# Design review: a nanobody against a bacterial nucleotidyl transferase domain protein

The target was a bacterial polymerase nucleotidyl transferase domain-containing protein, of which this sequence may represent one domain.

Target: MMQLSFRILLMTMRPSVALHARRYAVLAATQRFGVSNPRVFGSVLRGTDTEGSDLDLLVDAKPGTTLFDLGGLKDELEEALGITVDVLTPADLPAKFRAAVLAEARAI

Starting nanobody (VHH): EVQLVESGGGVVQPGGSLRLSCAASGFEWPPWRMYWYRQAAGIERELIASIKVFGITHYVDSVKGRFTISRDNSENTMYLQMNSLRAEDTGLYYCASIDDHRRLGVEDIDYWGQGTLVTVSS

Modelled complex:
């Protein structure tokens, strides 16, 4: 007899729902890891996310913030939300998409 | 007129390596997200790796540590380096892409290649 149903429900939560439920935890984590201006874009912003979608989080890195810090933030958010989280800065956005993504990204 | 053309498939012994290529044309490079899928006989296509336009990569557990997805923006080409190949890696390998930042993922794949065959046998 398998105990998968409850865990599957938690792991299949839409990123938009998970983010809404844990907003304060996400904001607190961004502060601890030396980033600012957390925003969402992509499927979460548009409400087209599904169970199994990624959360794309856009942040501004403060001076002195390292790739280790951004990796730590990713790990903590994935643990807290139970979903895949990608942490990005504006410099990570290629020119083809940067203006559009920055214009439509929404603060959490 | 978008085309994705896979190459690099072949026959290799267990423990061997192959490098697959997916050359793209017909849209402005790079796409929002690209994927490698594989299909073994009698099984639905399965996602094995993806690369987002930002360079962030994701892998399924069965290939982590053995396969590496990468992209060369100067050649409009995505690669899959496959090491430590096993018999269960045998299958038809497809590249796929999404070129719209508003799309979700696998259900919204815009373009598929025709596939390149990888056979791992002694």
């Amino acid at each position: 007899m398998m105990q998968l149903s409850f865990r599957i429900l938690l792991m299949t939560m839409r990123p938009s729902v998970a983010l809404h439920a844990r907003r304060y935890a996400v904001l607190a984590a961004t502060q601890r890891f030396g980033v600012s201006n957390p925003r969402v874009f992509g499927s979460v912003l548009r409400g087209t996310d599904t169970e199994g979608s990624d959360l794309d989080l856009l942040v501004d890195a403060k001076p002195g913030t390292t790739l280790f810090d951004l990796g730590g933030l990713k790990d903590e958010l994935e643990e807290a939300l139970g979903i895949t989280v990608d942490v990005l800065t504006p410099a990570d956005l290629p020119a083809k998409f940067r203006a559009a993504v920055l214009a439509e990204a929404r603060a959490i | 007129e978008v085309q994705l053309v896979e190459s690099g498939g072949g026959v290799v012994q267990p423990g061997g390596s192959l490098r697959l290529s997916c050359a793209a044309s017909g849209f402005e490079w790079p796409p929002w997200r690209m994927y490698w899928y594989r299909q073994a006989a009698g099984i639905e296509r399965e996602l094995i790796a993806s690369i987002k336009v930002f360079g962030i990569t994701h892998y399924v557990d069965s290939v982590k540590g053995r396969f590496t997805i990468s992209r060369d923006n100067s050649e409009n080409t995505m690669y899959l380096q496959m090491n430590s190949l096993r018999a269960e890696d045998t299958g038809l390998y497809y590249c796929a892409s999404i070129d719209d930042h508003r799309r979700l993922g696998v259900e919204d794949i815009d373009y598929w290649g025709q596939g390149t065959l990888v056979t791992v046998s002694s």

The site on the target combined hydrophobic residues (F41, L88, L93, P94, F97, V101), mostly in loops, with an acidic cluster of D54 in a loop and D56 and D86 on strands. It also included the loop residue K96 and the helical R46 and E104. Numbering is sequential along each chain and follows no antibody scheme.

All structures and binding effects described here came from a predictive model, not from experiments. Each mutant was built on the best design so far, the incumbent, and compared with it.

Mutant 1. F54W, in CDR2, was far superior to the starting design by the score and became the incumbent. The phenylalanine had rested against target F41 and L88. Tryptophan kept both and also reached target D56 and L93, suggesting that its larger ring covered this mostly hydrophobic patch more fully. The gain came despite the loss of a salt bridge between binder R33 and target D54.

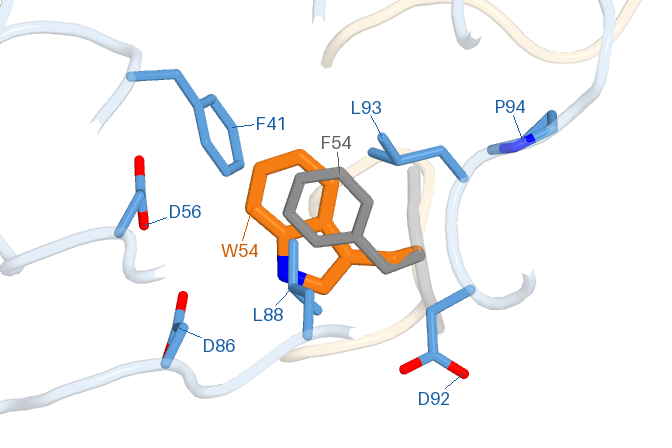
F54W is shown with the old side chain in gray, the new one in orange, and target residues including F41, D56, L88 and L93 in blue. The close-ups each come from a single predicted structure, whose polar contacts are dashed; only those that persist from model to model count as bonds in the text.

Mutant 2. W32F, in CDR1, was predicted to be damaging and was dropped. Tryptophan had spanned target F41, F97 and V101, whereas phenylalanine met only F97. The smaller ring apparently could not reach across the patch, and a new salt bridge from binder R33 to target D56 did not compensate.

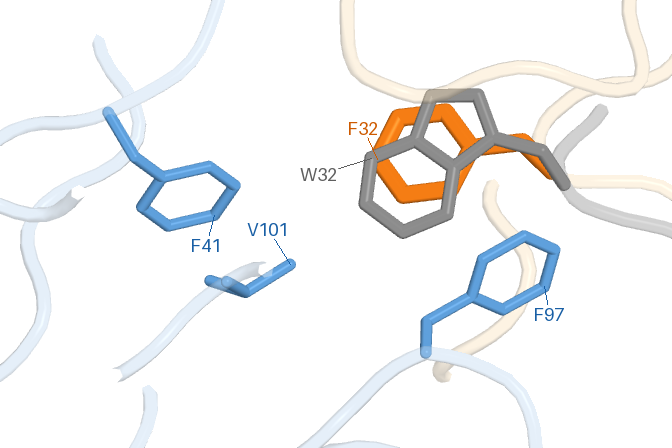
W32F is shown with target F41, F97 and V101.

Mutant 3. With V53Y/W54Y/I56V in CDR2, the nanobody was expected to be a much weaker binder, so the incumbent stayed. Binder V53 had lain against target P94 and F97, W54 against the patch around L88, and I56 against D86. The mutant could not be placed reliably on the target. Crowding at binder position 53 or reduced coverage at 54 was plausible, but neither was isolated.

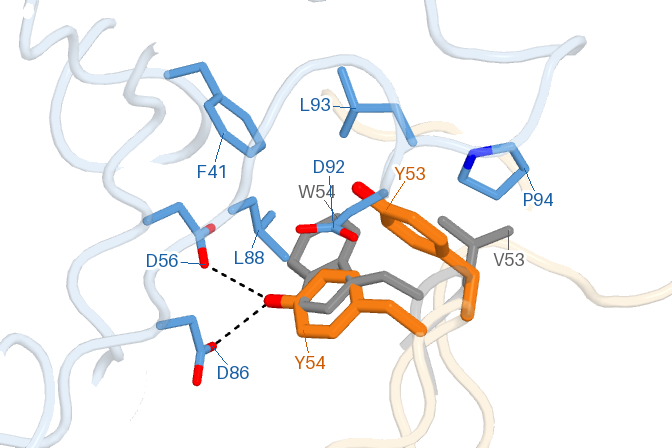
V53Y and W54Y appear among target residues including F41, L88, L93 and P94.

Mutant 4. I56S/H58N/L104N was predicted to be advantageous, and all three mutations were carried forward. In CDR2, serine replaced isoleucine's nonpolar contact with target D86 by a hydrogen bond, and N58 hydrogen-bonded to target D54 where the incumbent's histidine had no stable partner. In CDR3, leucine had rested on target S43, while asparagine only grazed S43 and T48. Elsewhere, binder P30 gained packing with target P94, binder R33 a salt bridge to target D56, and binder W54 a hydrogen bond to target D86. Small hydrogen-bond donors probably suited the acidic cluster, although no single mutation could be credited.

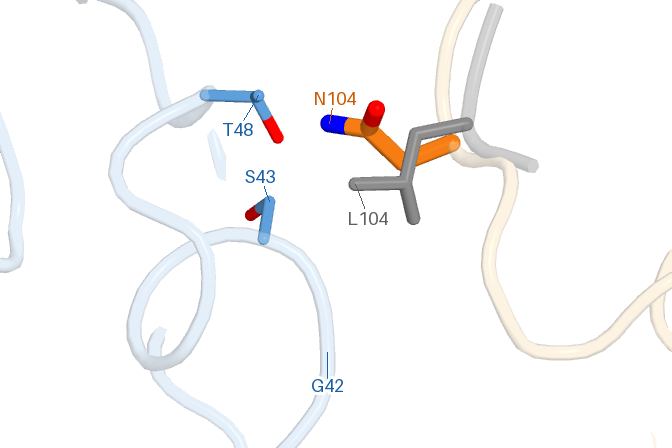
L104N is shown beside target G42, S43 and T48.

Mutant 5. E28Q/K52R/R102Y, with a mutation in each CDR, was far inferior by the score and was discarded. R52 preserved lysine's salt bridges to the acidic cluster. Y102 stayed against target R46 but exchanged a backbone hydrogen bond there for a hydrogen bond and packing with target E104. CDR1 changed most: Q28 lost its hold on target K96, P30 let go of target P94 and K96, and R33 switched from target D56 to D54. That loosening may have contributed to the drop.

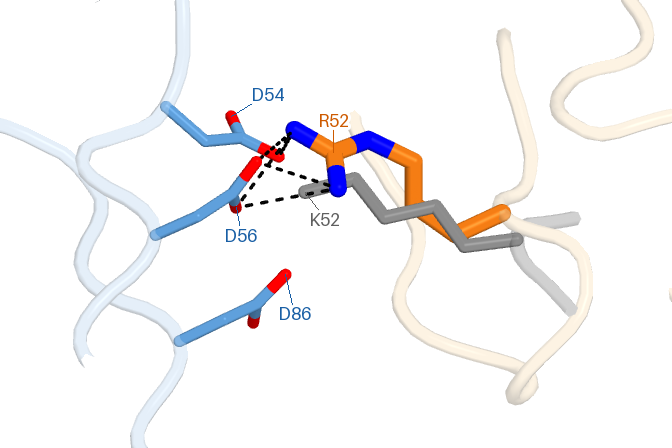
K52R is shown with target D54, D56 and D86.

Mutant 6. S56T, in CDR2, was predicted to be tolerated, with essentially no change, and serine was retained. Threonine kept the hydrogen bond to target D86 and added packing against it. The hydroxyl common to both residues seemed sufficient, with nothing gained from the extra methyl group.

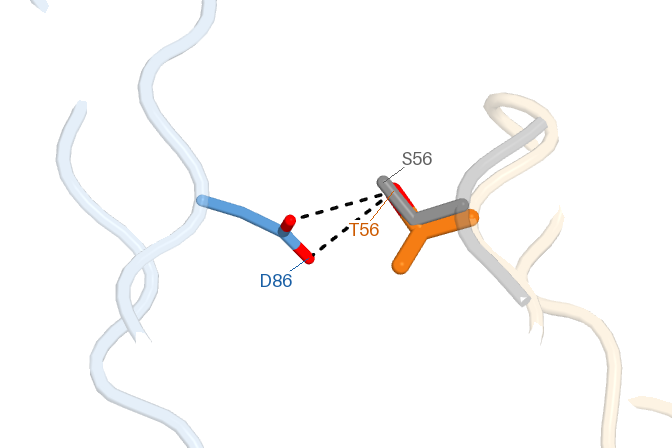
S56T appears next to target D86.

Mutant 7. A much weaker binder was expected from W32L, which was rejected. The CDR1 tryptophan had covered target F41, F97 and V101, and with leucine no dependable binding arrangement emerged. Taken with W32F, this suggested that the position needed a broad aromatic surface as well as hydrophobicity.

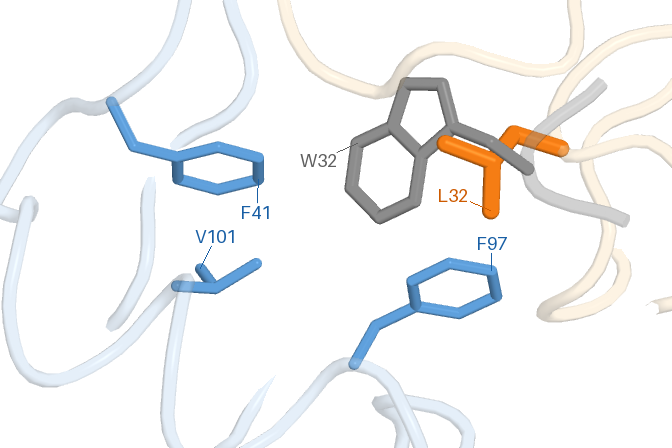
W32L is shown with target F41, F97 and V101.

Mutant 8. R102Y alone, in CDR3, was inferior by the score, so arginine stayed. Tyrosine retained both the backbone hydrogen bond and the packing with target R46, so the local contacts did not explain the result. The only loss lay elsewhere, between binder P30 and target P94. The milder decline than in mutant 5 implied that E28Q, K52R or both had added to the cost there.

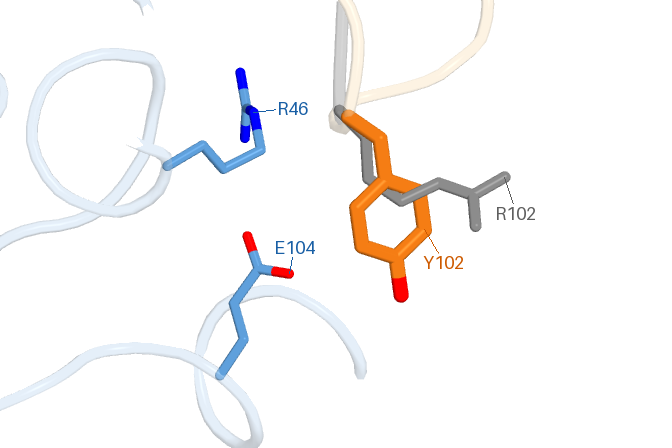
R102Y is shown with target R46 and E104.

Mutant 9. S56R came out about level with the incumbent by the score and was not adopted. The CDR2 serine's hydrogen bond to target D86 became a salt bridge with added packing, but arginine also lay against the positively charged target K74. Attraction and repulsion may have roughly cancelled.

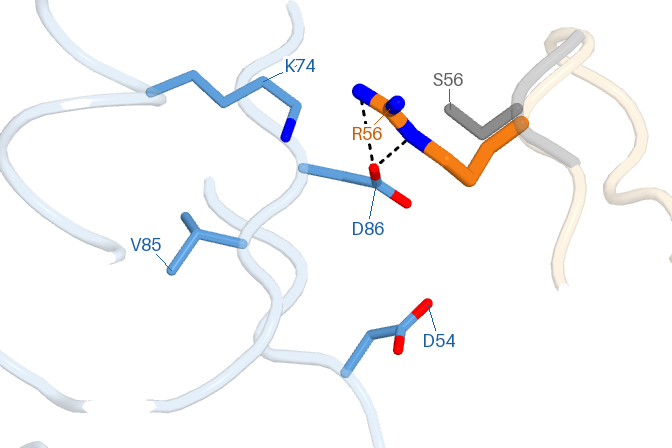
S56R appears with target D54, K74, V85 and D86.

Mutant 10. P30A/S56N/R102S, spread across the three CDRs, was predicted to be severely damaging and was set aside. In the incumbent, P30 had engaged target P94 and K96, S56 had bonded to target D86, and R102 had held target R46. The mutant's placement was too uncertain to show which of these contacts had suffered.

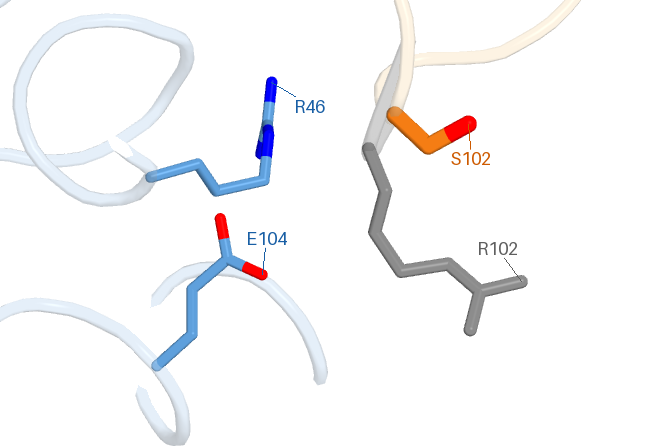
R102S is shown near target R46 and E104.

Mutant 11. The CDR1 mutant F27D/P30M/W32A was far inferior by the score, leaving the incumbent in place. F27 had only brushed target K96, and aspartate found no lasting partner. M30 lay against target K96 and F97 but lacked proline's backbone hydrogen bond and P94 contact, while A32 retained only target F97. Binder E28 and D99 lost contacts with target K96, and N58 lost its bond to target D54, which binder R33 now engaged. Removing tryptophan was a likely contributor, given the single mutants at that position.

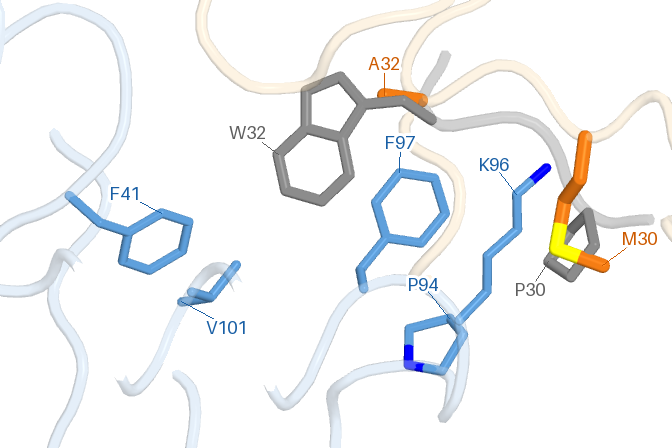
P30M and W32A are shown with target F41, P94, K96, F97 and V101.

Mutant 12. W32V/V53L/R103Y was expected to be a far weaker binder and went no further. W32 in CDR1 and V53 in CDR2 had both leaned on target F97 and its neighbours, while R103 in CDR3 had scarcely reached target R46. No trustworthy complex was obtained. The result fitted a need for W32, without separating the effects of the other mutations.

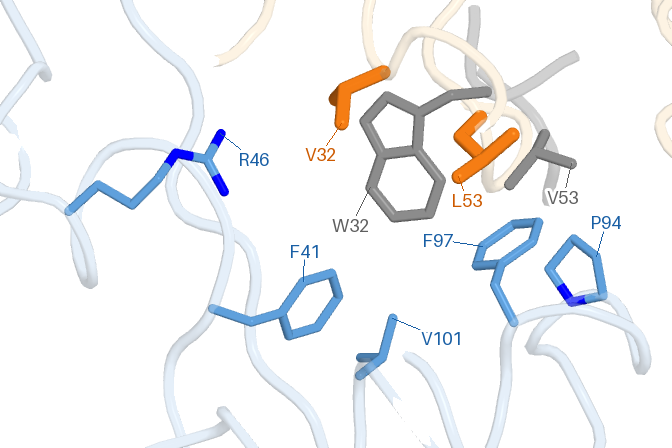
W32V and V53L appear with target F41, R46, P94, F97 and V101.

Mutant 13. R102K was predicted to be damaging and was not kept. Lysine lost arginine's backbone hydrogen bond and packing with target R46, so positive charge alone did not appear sufficient. Other CDR3 contacts shifted, with D100 engaging target K96 and F97 and R103 approaching the like-charged target R46. Binder P30, R33 and W54 also lost contacts with target P94, D56 and L93, respectively.

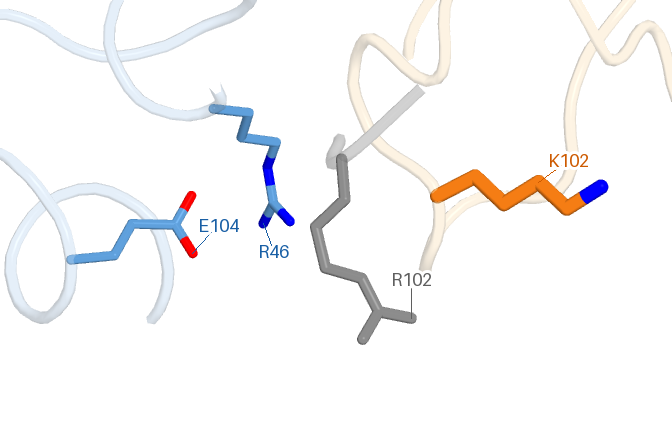
R102K is shown with target R46 and E104.

Mutant 14. By the score, P30W in CDR1 was far inferior, and proline remained. Tryptophan only skimmed target F97, giving up the packing on target P94 and the backbone hydrogen bond to K96. Binder W29 came against target K96 as binder E28 left it, and W54 lost target F41. The compact, rigid proline probably held the loop in a shape that presented its backbone to the target.

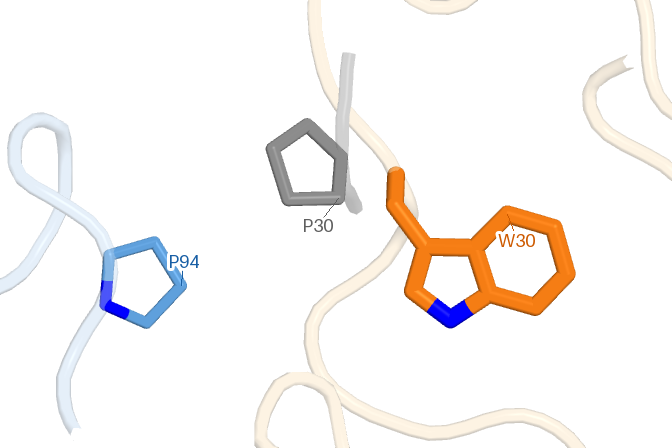
P30W is shown beside target P94.

Mutant 15. V53I/H101M/R102N was expected to be a weaker binder and did not replace the incumbent. In CDR2, I53 kept valine's contacts with target P94 and F97. In CDR3, M101 added packing with target A100 and E104 to histidine's contacts with F97 and V101, but lost the hydrogen bond to E104. N102 still touched and hydrogen-bonded to target R46. The missing histidine bond may have mattered, as may the separation of binder P30 from target P94 and binder W54 from target L93.

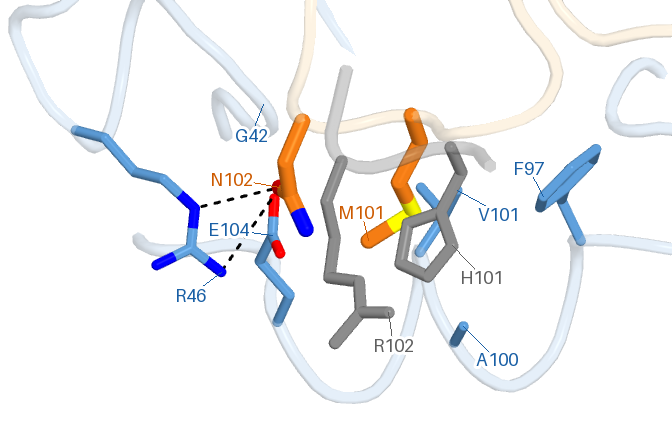
H101M and R102N appear with target residues including R46, F97, A100, V101 and E104.

Mutant 16. K52S/N104L/V106E was predicted to be highly damaging, and the incumbent stood. K52 in CDR2 had formed salt bridges with target D54, D56 and D86, whereas N104 and V106 in CDR3 had made little or no contact. The mutant had no reliable position on the target. Losing the lysine's charge was the most plausible cause, though K52S was never tried alone.

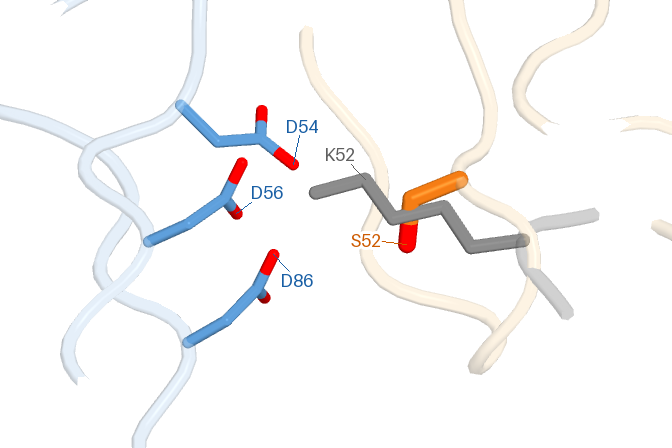
K52S is shown with target D54, D56 and D86.

The best design overall was mutant 4, carrying F54W/I56S/H58N/L104N relative to the start. It was far superior to the starting nanobody by the score, and its interface was predicted with moderate confidence.

Final design: EVQLVESGGGVVQPGGSLRLSCAASGFEWPPWRMYWYRQAAGIERELIASIKVWGSTNYVDSVKGRFTISRDNSENTMYLQMNSLRAEDTGLYYCASIDDHRRNGVEDIDYWGQGTLVTVSS

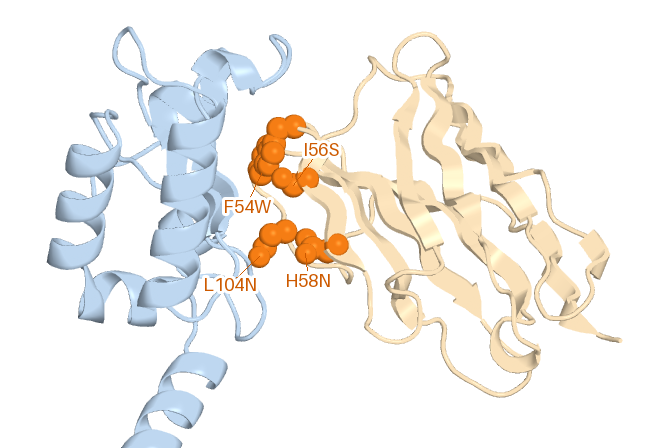
The final complex is shown with the target in pale blue, the binder in pale orange, and side chains that differ from the start as orange spheres.

For this target, the predictions favored tryptophan at binder positions 32 and 54, covering the hydrophobic surface around target F41, with V53 against target P94 and F97. At the acidic cluster they favored a binder with positive K52 and R33 and hydrogen-bond donors at 56 and 58, although that evidence came largely from contacts and combined mutations. Binder position 56 accepted serine, threonine or arginine about equally.

The predictions also favored proline at binder position 30, which joined E28 and D99 in holding target K96, and arginine at 102 against target R46. Binder H101, bonded to target E104, had less direct support. The changes they disfavored were smaller side chains at binder position 32, tryptophan at 30, lysine or tyrosine at 102, and combinations that replaced K52 or V53.